The target is the putative N-acetyltransferase YvbK from Planctomycetota, or possibly one domain of it. The site in question takes in a strand near the start of the chain, nearby loops and two helical stretches.

Target sequence: MTITTLMQYTIKLISHTQAPLDLLLEADPSVEKINAYLPHSHCYAAITSINQICGLYVLTPHSSNTIELMNLAVYPDHQKQGIGTTLLKHAIQTARSRHYHTLTLGTGIFGYQLPFYQSLGFTPTYSIPNYFLNHYSKIIYESGKQHHHMTCLSYSLE

The starting design is a 68-residue minibinder: MEPVYFEDLLPVFKEIIKRFDKSLKELRKKGILKEYIAFNFKVKGQNFALTFDIDGDNIEPDFFPAPF

The two are predicted to dock like this:
């Protein structure tokens, strides 16, 4: 076992105009989709001790009871250091503190695998066949395989 | 290749928390702790994180696989 890094950061609400596009594109390769949801969303960023954004997430309300995690991204240089997991856990607590009953997300957009989300308490609800073929102009890959379907997951906040 | 199971790391995680506890309490008294302090570990090519979540007087440890 080797300690590789020590890192300090805060997670803060930011305006959607402060969310770096290149970071959002790490998780969602569609500028069109990002532009559609970002202005209506709550954006939180992980900020290092030197005031640099290293990761973010985007929550978009759908109703008074349901909010969706639309984007969760960490810059490559900061990946595999637990920031993505911390951001996701923070998003769950943010959705709860904002009094939503359900947090939803779609897999395959963020590059995260279904078993990871299930380990945190998300459960599958439905899949949208050929979602990535029908909604993206580029072929979407996960682990070198063309990604066709989106699995929708939910987390009960109550 | 030998996988590393999270459950096998819990005794090491608990020992690390004990050793850092005094230092974290001292740093909290000085007001220099950030909201999150993360230590990263690599074990047989797998990444893990030990985080401390600072919320007023509370310091909450969390240990988990860090695949991203």

All structures and outcomes here are computed, and none has been confirmed by experiment. Each mutant carries one edit to the binder and is compared with the reference, the best design up to that point. The first reference is the starting design, which cannot be placed on the target with confidence.

Does Ala38Lys damage the interface between binder and target?

Prediction: Yes, binding likely suffers. A small side chain in the binder's first strand becomes long and positively charged. Neither version has a reliable placement, so contacts cannot explain the loss.

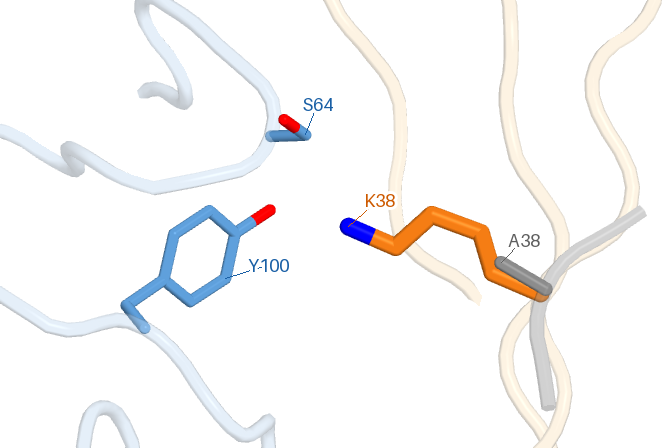
Ala38Lys near target Ser64 and Tyr100, with the old binder laid onto the new pose, the old side chain in gray, the new one in orange and target residues in blue. Throughout, dashed lines are the polar contacts of just the one model drawn; only those that persist from model to model count as bonds in the text.

Does Pro65His reduce how well the binder holds onto the target?

Prediction: No, the hold is about the same. Exchanging proline's rigid ring for a polar imidazole in the binder's third strand leaves the placement uncertain. Pro65 stays.

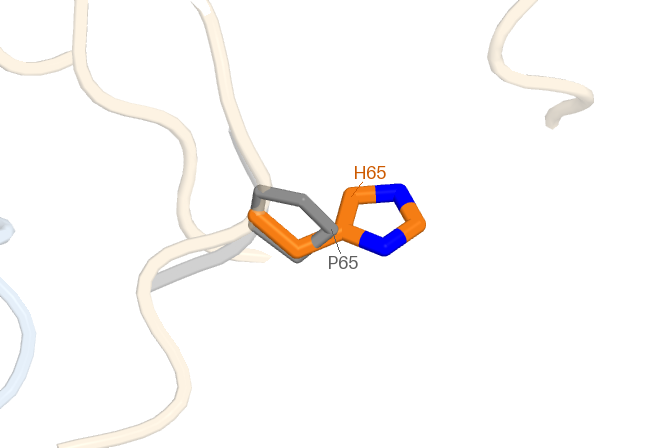
Pro65His, with no target residue near enough to be drawn.

Does Phe39Pro hurt or help binding to the target?

Prediction: It hurts. Neither design docks convincingly, so there are no contacts to compare. Proline removes both an aromatic ring and a backbone NH, which may disturb the binder's first strand.

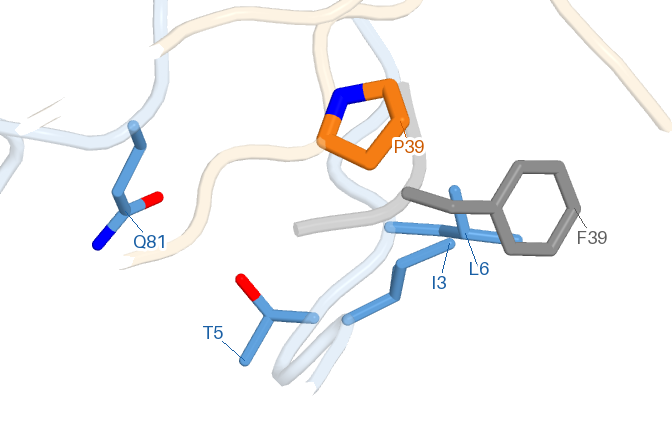
Phe39Pro with target Ile3, Thr5, Leu6 and Gln81.

Is there any binding penalty from Ala66Gln?

Prediction: Yes, there is a penalty. The edit puts a longer, polar side chain in the loop near the binder's end. With both placements in doubt, the cause is unclear.

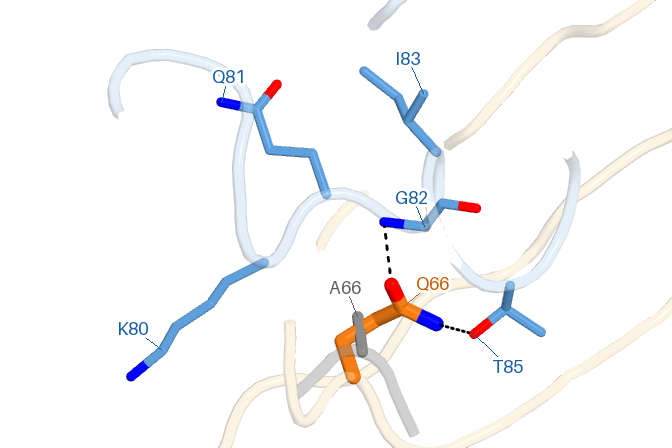
Ala66Gln with target Lys80, Gln81, Gly82, Ile83 and Thr85.

Is Ala49Tyr a gain-of-affinity edit?

Prediction: No, it reduces affinity. A bulky phenol replaces a methyl group in the binder's second strand. Crowding is conceivable, but neither design offers a trustworthy interface to check. The starting design remains the reference.

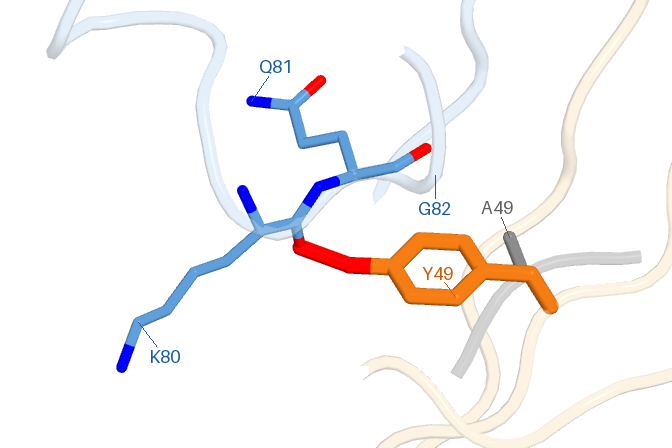
Ala49Tyr with target Lys80, Gln81 and Gly82.

Does Ser23Glu bring about stronger binding than that of the reference?

Prediction: Yes, much stronger binding results. With serine at this position in the binder's first helix, the placement is uncertain. With glutamate, the binder settles: Glu23 lies against target Leu6 and hydrogen-bonds to target Gln8. The longer side chain probably provides reach that serine lacks, along with a carboxylate suited to glutamine's amide. This mutant becomes the reference.

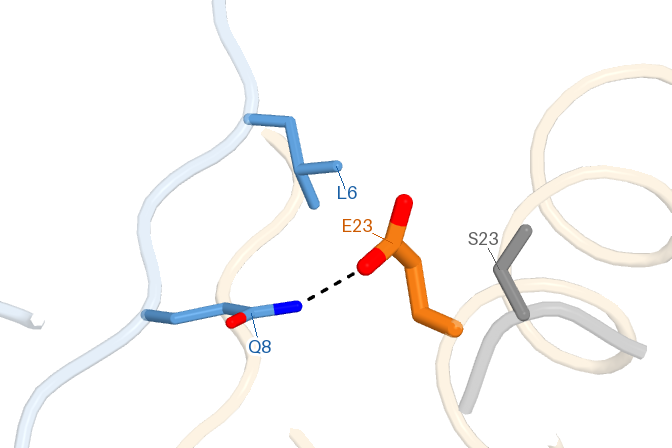
Ser23Glu with target Leu6 and Gln8, the old binder laid onto the new pose.

Does Glu35Lys damage the interface?

Prediction: Yes, binding likely suffers. Glu35, in the binder's first strand, rests against target Gln8 and Tyr9 and hydrogen-bonds to the Tyr9 backbone. Lysine only grazes target Tyr9 and Thr10. Binder Glu23 loses its contacts, and binder Val12 leaves target Met1, although binder Phe6 reaches Met1 and binder Lys34 engages target Gln8. Replacing a hydrogen-bond acceptor with a positive donor seems to unsettle the interface beyond the edited position. Glu35 stays.

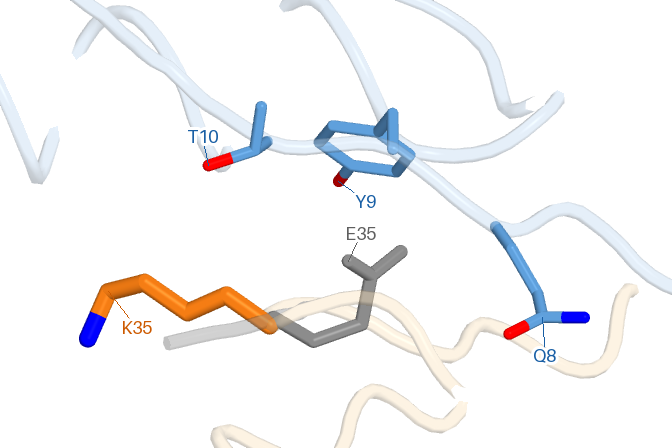
Glu35Lys with target Gln8, Tyr9 and Thr10.

Does Glu15Ile loosen the binder's hold on the target?

Prediction: Yes, the hold is reduced. Glu15, in the first helix, leans on target Ile3, whereas isoleucine makes no lasting contact. A new backbone hydrogen bond between binder Lys42 and target Thr2 does not compensate. Isoleucine may look like a natural partner for Ile3, but its shorter, branched side chain perhaps cannot reach. Glu15 stays.

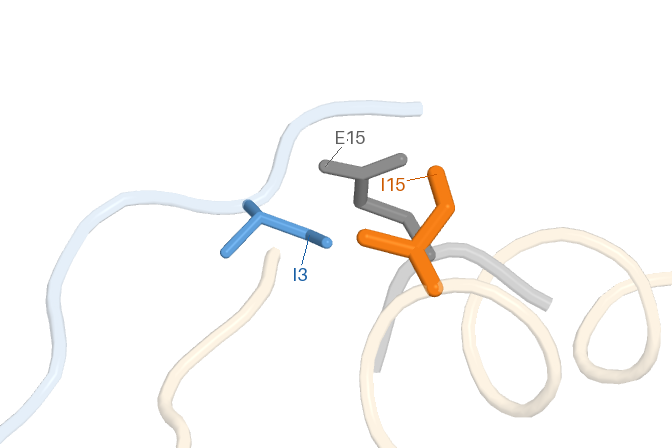
Glu15Ile with target Ile3.

Does Phe39Tyr hurt or help binding?

Prediction: It helps greatly. Phe39, in the first strand, sits against target Leu6; tyrosine keeps that contact and extends to target Gln8. The binder also shifts. Its Ile16 meets target Leu6 as its Glu23 leaves that residue, and its Glu35 trades target Tyr9 for contact with target Thr10 and a salt bridge to target Lys12.

The ring, which proline lacks, plausibly suits leucine, while the added hydroxyl suits polar surroundings near glutamine. Some of the gain may come from the repositioning. This mutant, carrying Ser23Glu and Phe39Tyr, becomes the reference.

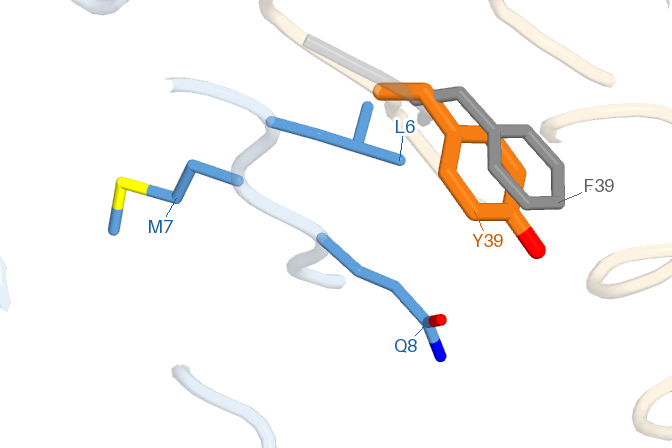
Phe39Tyr with target Leu6, Met7 and Gln8, the old binder laid onto the new pose.

Is there any binding penalty from Pro67Thr?

Prediction: None, and no bonus either. Pro67, in the binder's final loop, touches target Thr85, while threonine hydrogen-bonds to it through its own backbone. Binder Phe68 gains contacts with target Gly84 and Thr85, and binder Asn40 bonds to target Thr86, but binder Glu15 lets go of target Ile3. These changes appear to balance, and Pro67 stays.

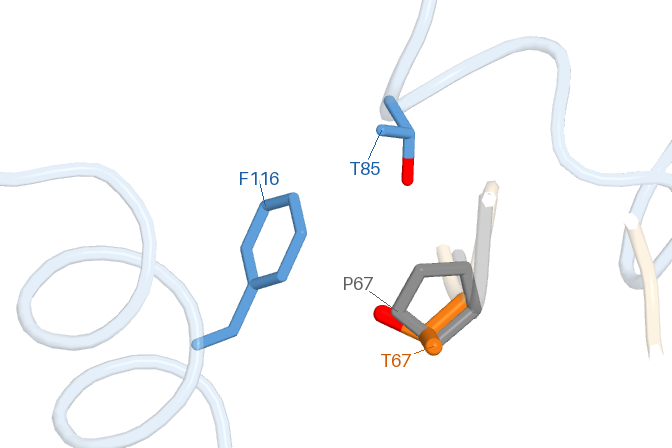
Pro67Thr with target Thr85 and Phe116.

Is Ile37Tyr a gain-of-affinity edit?

Prediction: No, it sharply reduces affinity. Ile37, in the first strand, only brushes target Gln8, Tyr9 and Thr10, yet with tyrosine the binder can no longer be placed reliably. Such light contacts do not explain so large a loss. The bigger ring may crowd the interface or disturb the binder's own fold. Ile37 stays.

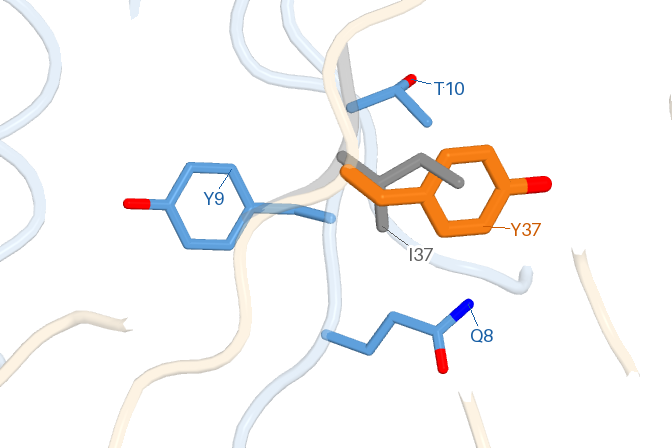
Ile37Tyr with target Gln8, Tyr9 and Thr10, the mutant laid onto the reference's pose.

Does Phe41Tyr bring about stronger binding than that of the reference?

Prediction: No, binding roughly matches the reference. Either ring at this first-strand position lies against target Leu6. Here the extra hydroxyl brings no new contact, which may be why the swap that matters at position 39 does so little. Phe41 stays.

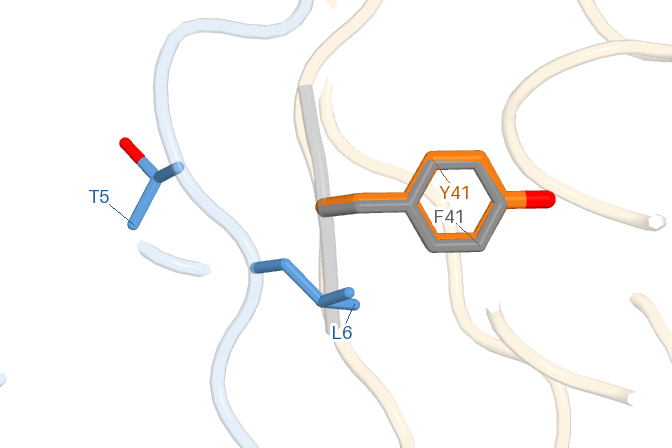
Phe41Tyr with target Thr5 and Leu6.

Does Arg19Ile damage the interface?

Prediction: No, binding likely holds. Arg19, in the first helix, rests on target Leu6, while isoleucine merely skims target Leu6 and Gln8. The hydrogen bond from binder Glu23 to Gln8 also disappears. Neither contact seems essential in the present arrangement, but with nothing gained the edit is not kept.

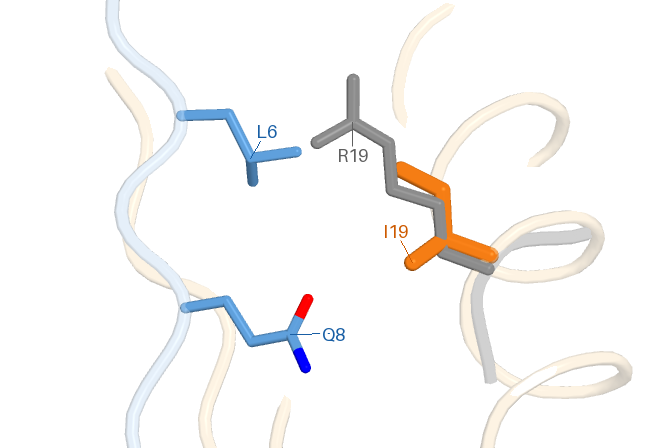
Arg19Ile with target Leu6 and Gln8.

Does Ile16Val reduce how well the binder holds on?

Prediction: No, the hold is essentially unaffected. Valine is one carbon smaller but still meets target Leu6 from the first helix. Either branched hydrophobic side chain appears sufficient, and Ile16 stays.

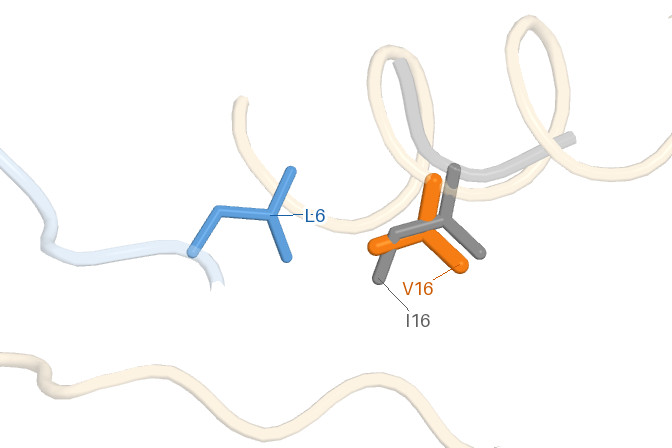
Ile16Val with target Leu6.

Does Asn40Asp hurt or help binding?

Prediction: Neither. Both residues, in the first strand, pair with the backbone of target Met7 and both touch and hydrogen-bond to target Tyr9. Asparagine also bonds to the backbone of target Gln81 and Gly82. Aspartate instead lies against Gly82 and bonds to target Thr86 and the backbone of target Ile83. Binder Glu23 loses its bond to target Gln8, and binder Lys42 its bond to target Thr5. The exchange seems even, suggesting that either short polar side chain can find partners here. Asn40 stays.

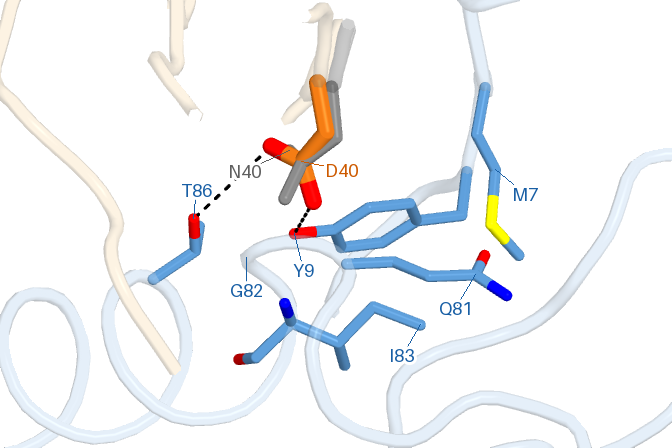
Asn40Asp with target Met7, Tyr9, Gln81, Gly82, Ile83 and Thr86.

Is there any binding penalty from Phe64Leu?

Prediction: No, nor any benefit. Phe64, in the third strand, covers target Thr85, Thr86 and Lys89, whereas leucine reaches only Lys89. Binder Thr51 and Asp62 now engage that lysine, and binder Asn40 bonds to Thr86, though binder Lys42 loses its bond to target Thr5. These neighbors may make up for the missing ring. Phe64 stays.

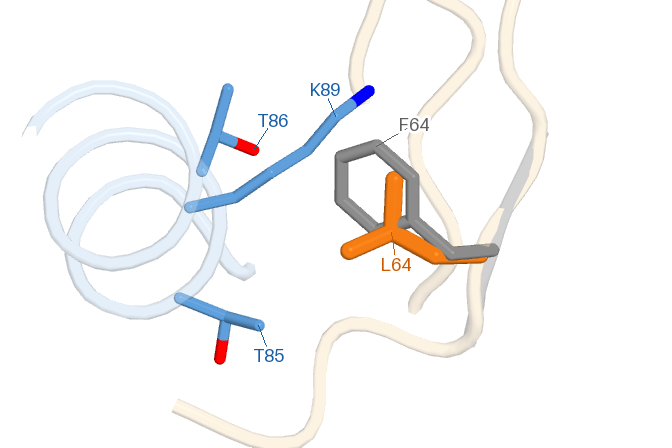
Phe64Leu with target Thr85, Thr86 and Lys89.

Is Ala38Asp a gain-of-affinity edit?

Prediction: No, affinity drops steeply. Ala38, in the first strand, nestles against target Tyr9 and hydrogen-bonds to it backbone to backbone. With aspartate, the binder has no dependable placement. Lysine also fares badly here, in the starting design, so the position probably has little tolerance for added size or for charge of either sign. Ala38 stays.

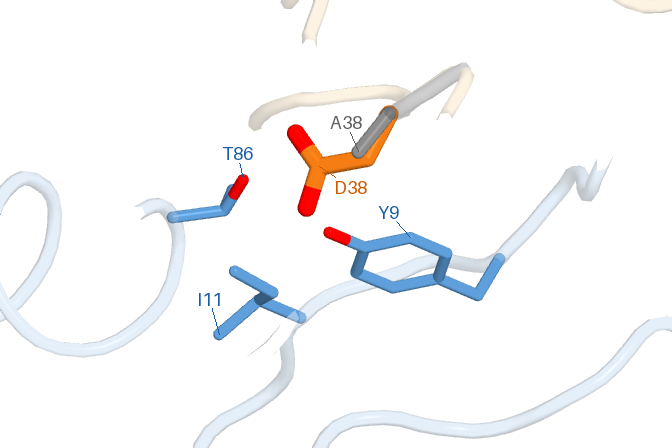
Ala38Asp with target Tyr9, Ile11 and Thr86, the mutant laid onto the reference's pose.

Does Asp8Glu bring about stronger binding than that of the reference?

Prediction: No, binding is much the same. Asp8, in the first helix, makes only glancing contact with target Met1, and glutamate makes none that persists. Binder Asn40 gains a bond to target Thr86 while binder Lys42 loses one to target Thr5. The position appears peripheral, and Asp8 stays.

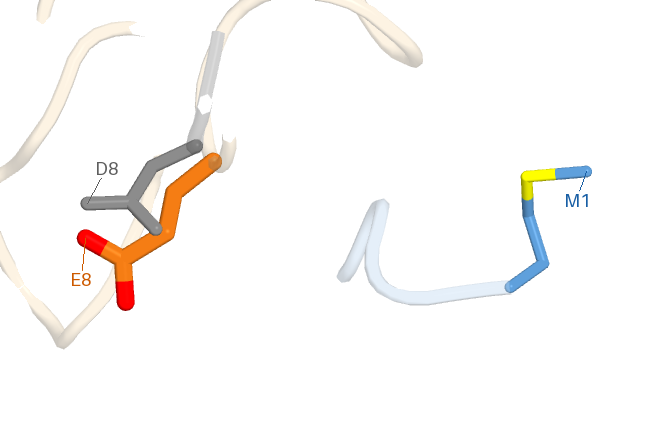
Asp8Glu with target Met1.

The best design overall carries Ser23Glu and Phe39Tyr. It is predicted to bind far better than the starting design, with a confidently modelled interface.

Final sequence: MEPVYFEDLLPVFKEIIKRFDKELKELRKKGILKEYIAYNFKVKGQNFALTFDIDGDNIEPDFFPAPF

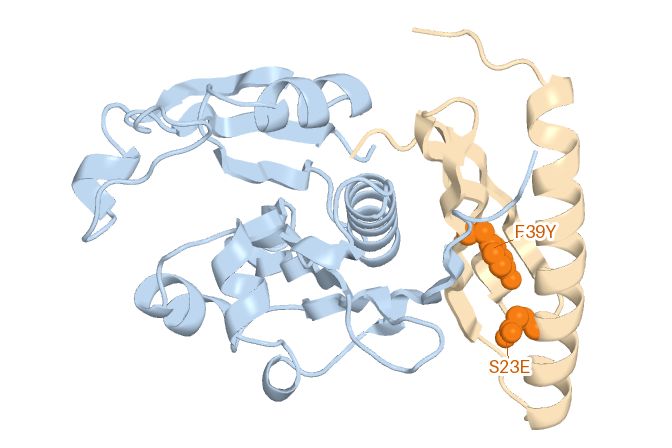
The whole final complex, with the target in pale blue, the binder in pale orange and the side chains that differ from the start as orange spheres.

The predictions favor a binder that lays a strand alongside the target's, with binder Tyr36, Ala38 and Asn40 pairing through the backbone with target Ile11, Tyr9 and Met7. Along this strand they favor an acidic residue at 35, near target Lys12, small alanine at 38, and asparagine or aspartate at 40.

Around target Leu6 and Gln8, they favor tyrosine at binder position 39 and glutamate at 23, although the Glu23 hydrogen bond can lapse without evident cost once Tyr39 is present. Leu6 is also covered by binder positions 16 and 41, which accept isoleucine or valine and phenylalanine or tyrosine, respectively. At the binder's far end, Phe64, Ala66, Pro67 and Phe68 lie against the target's helices, and positions 64 and 67 tolerate some change.

The predictions argue against lysine at binder position 35, tyrosine at 37, charged residues at 38 and isoleucine at 15. On weaker evidence, from designs that could not be placed reliably, they also disfavor proline at 39, tyrosine at 49 and glutamine at 66.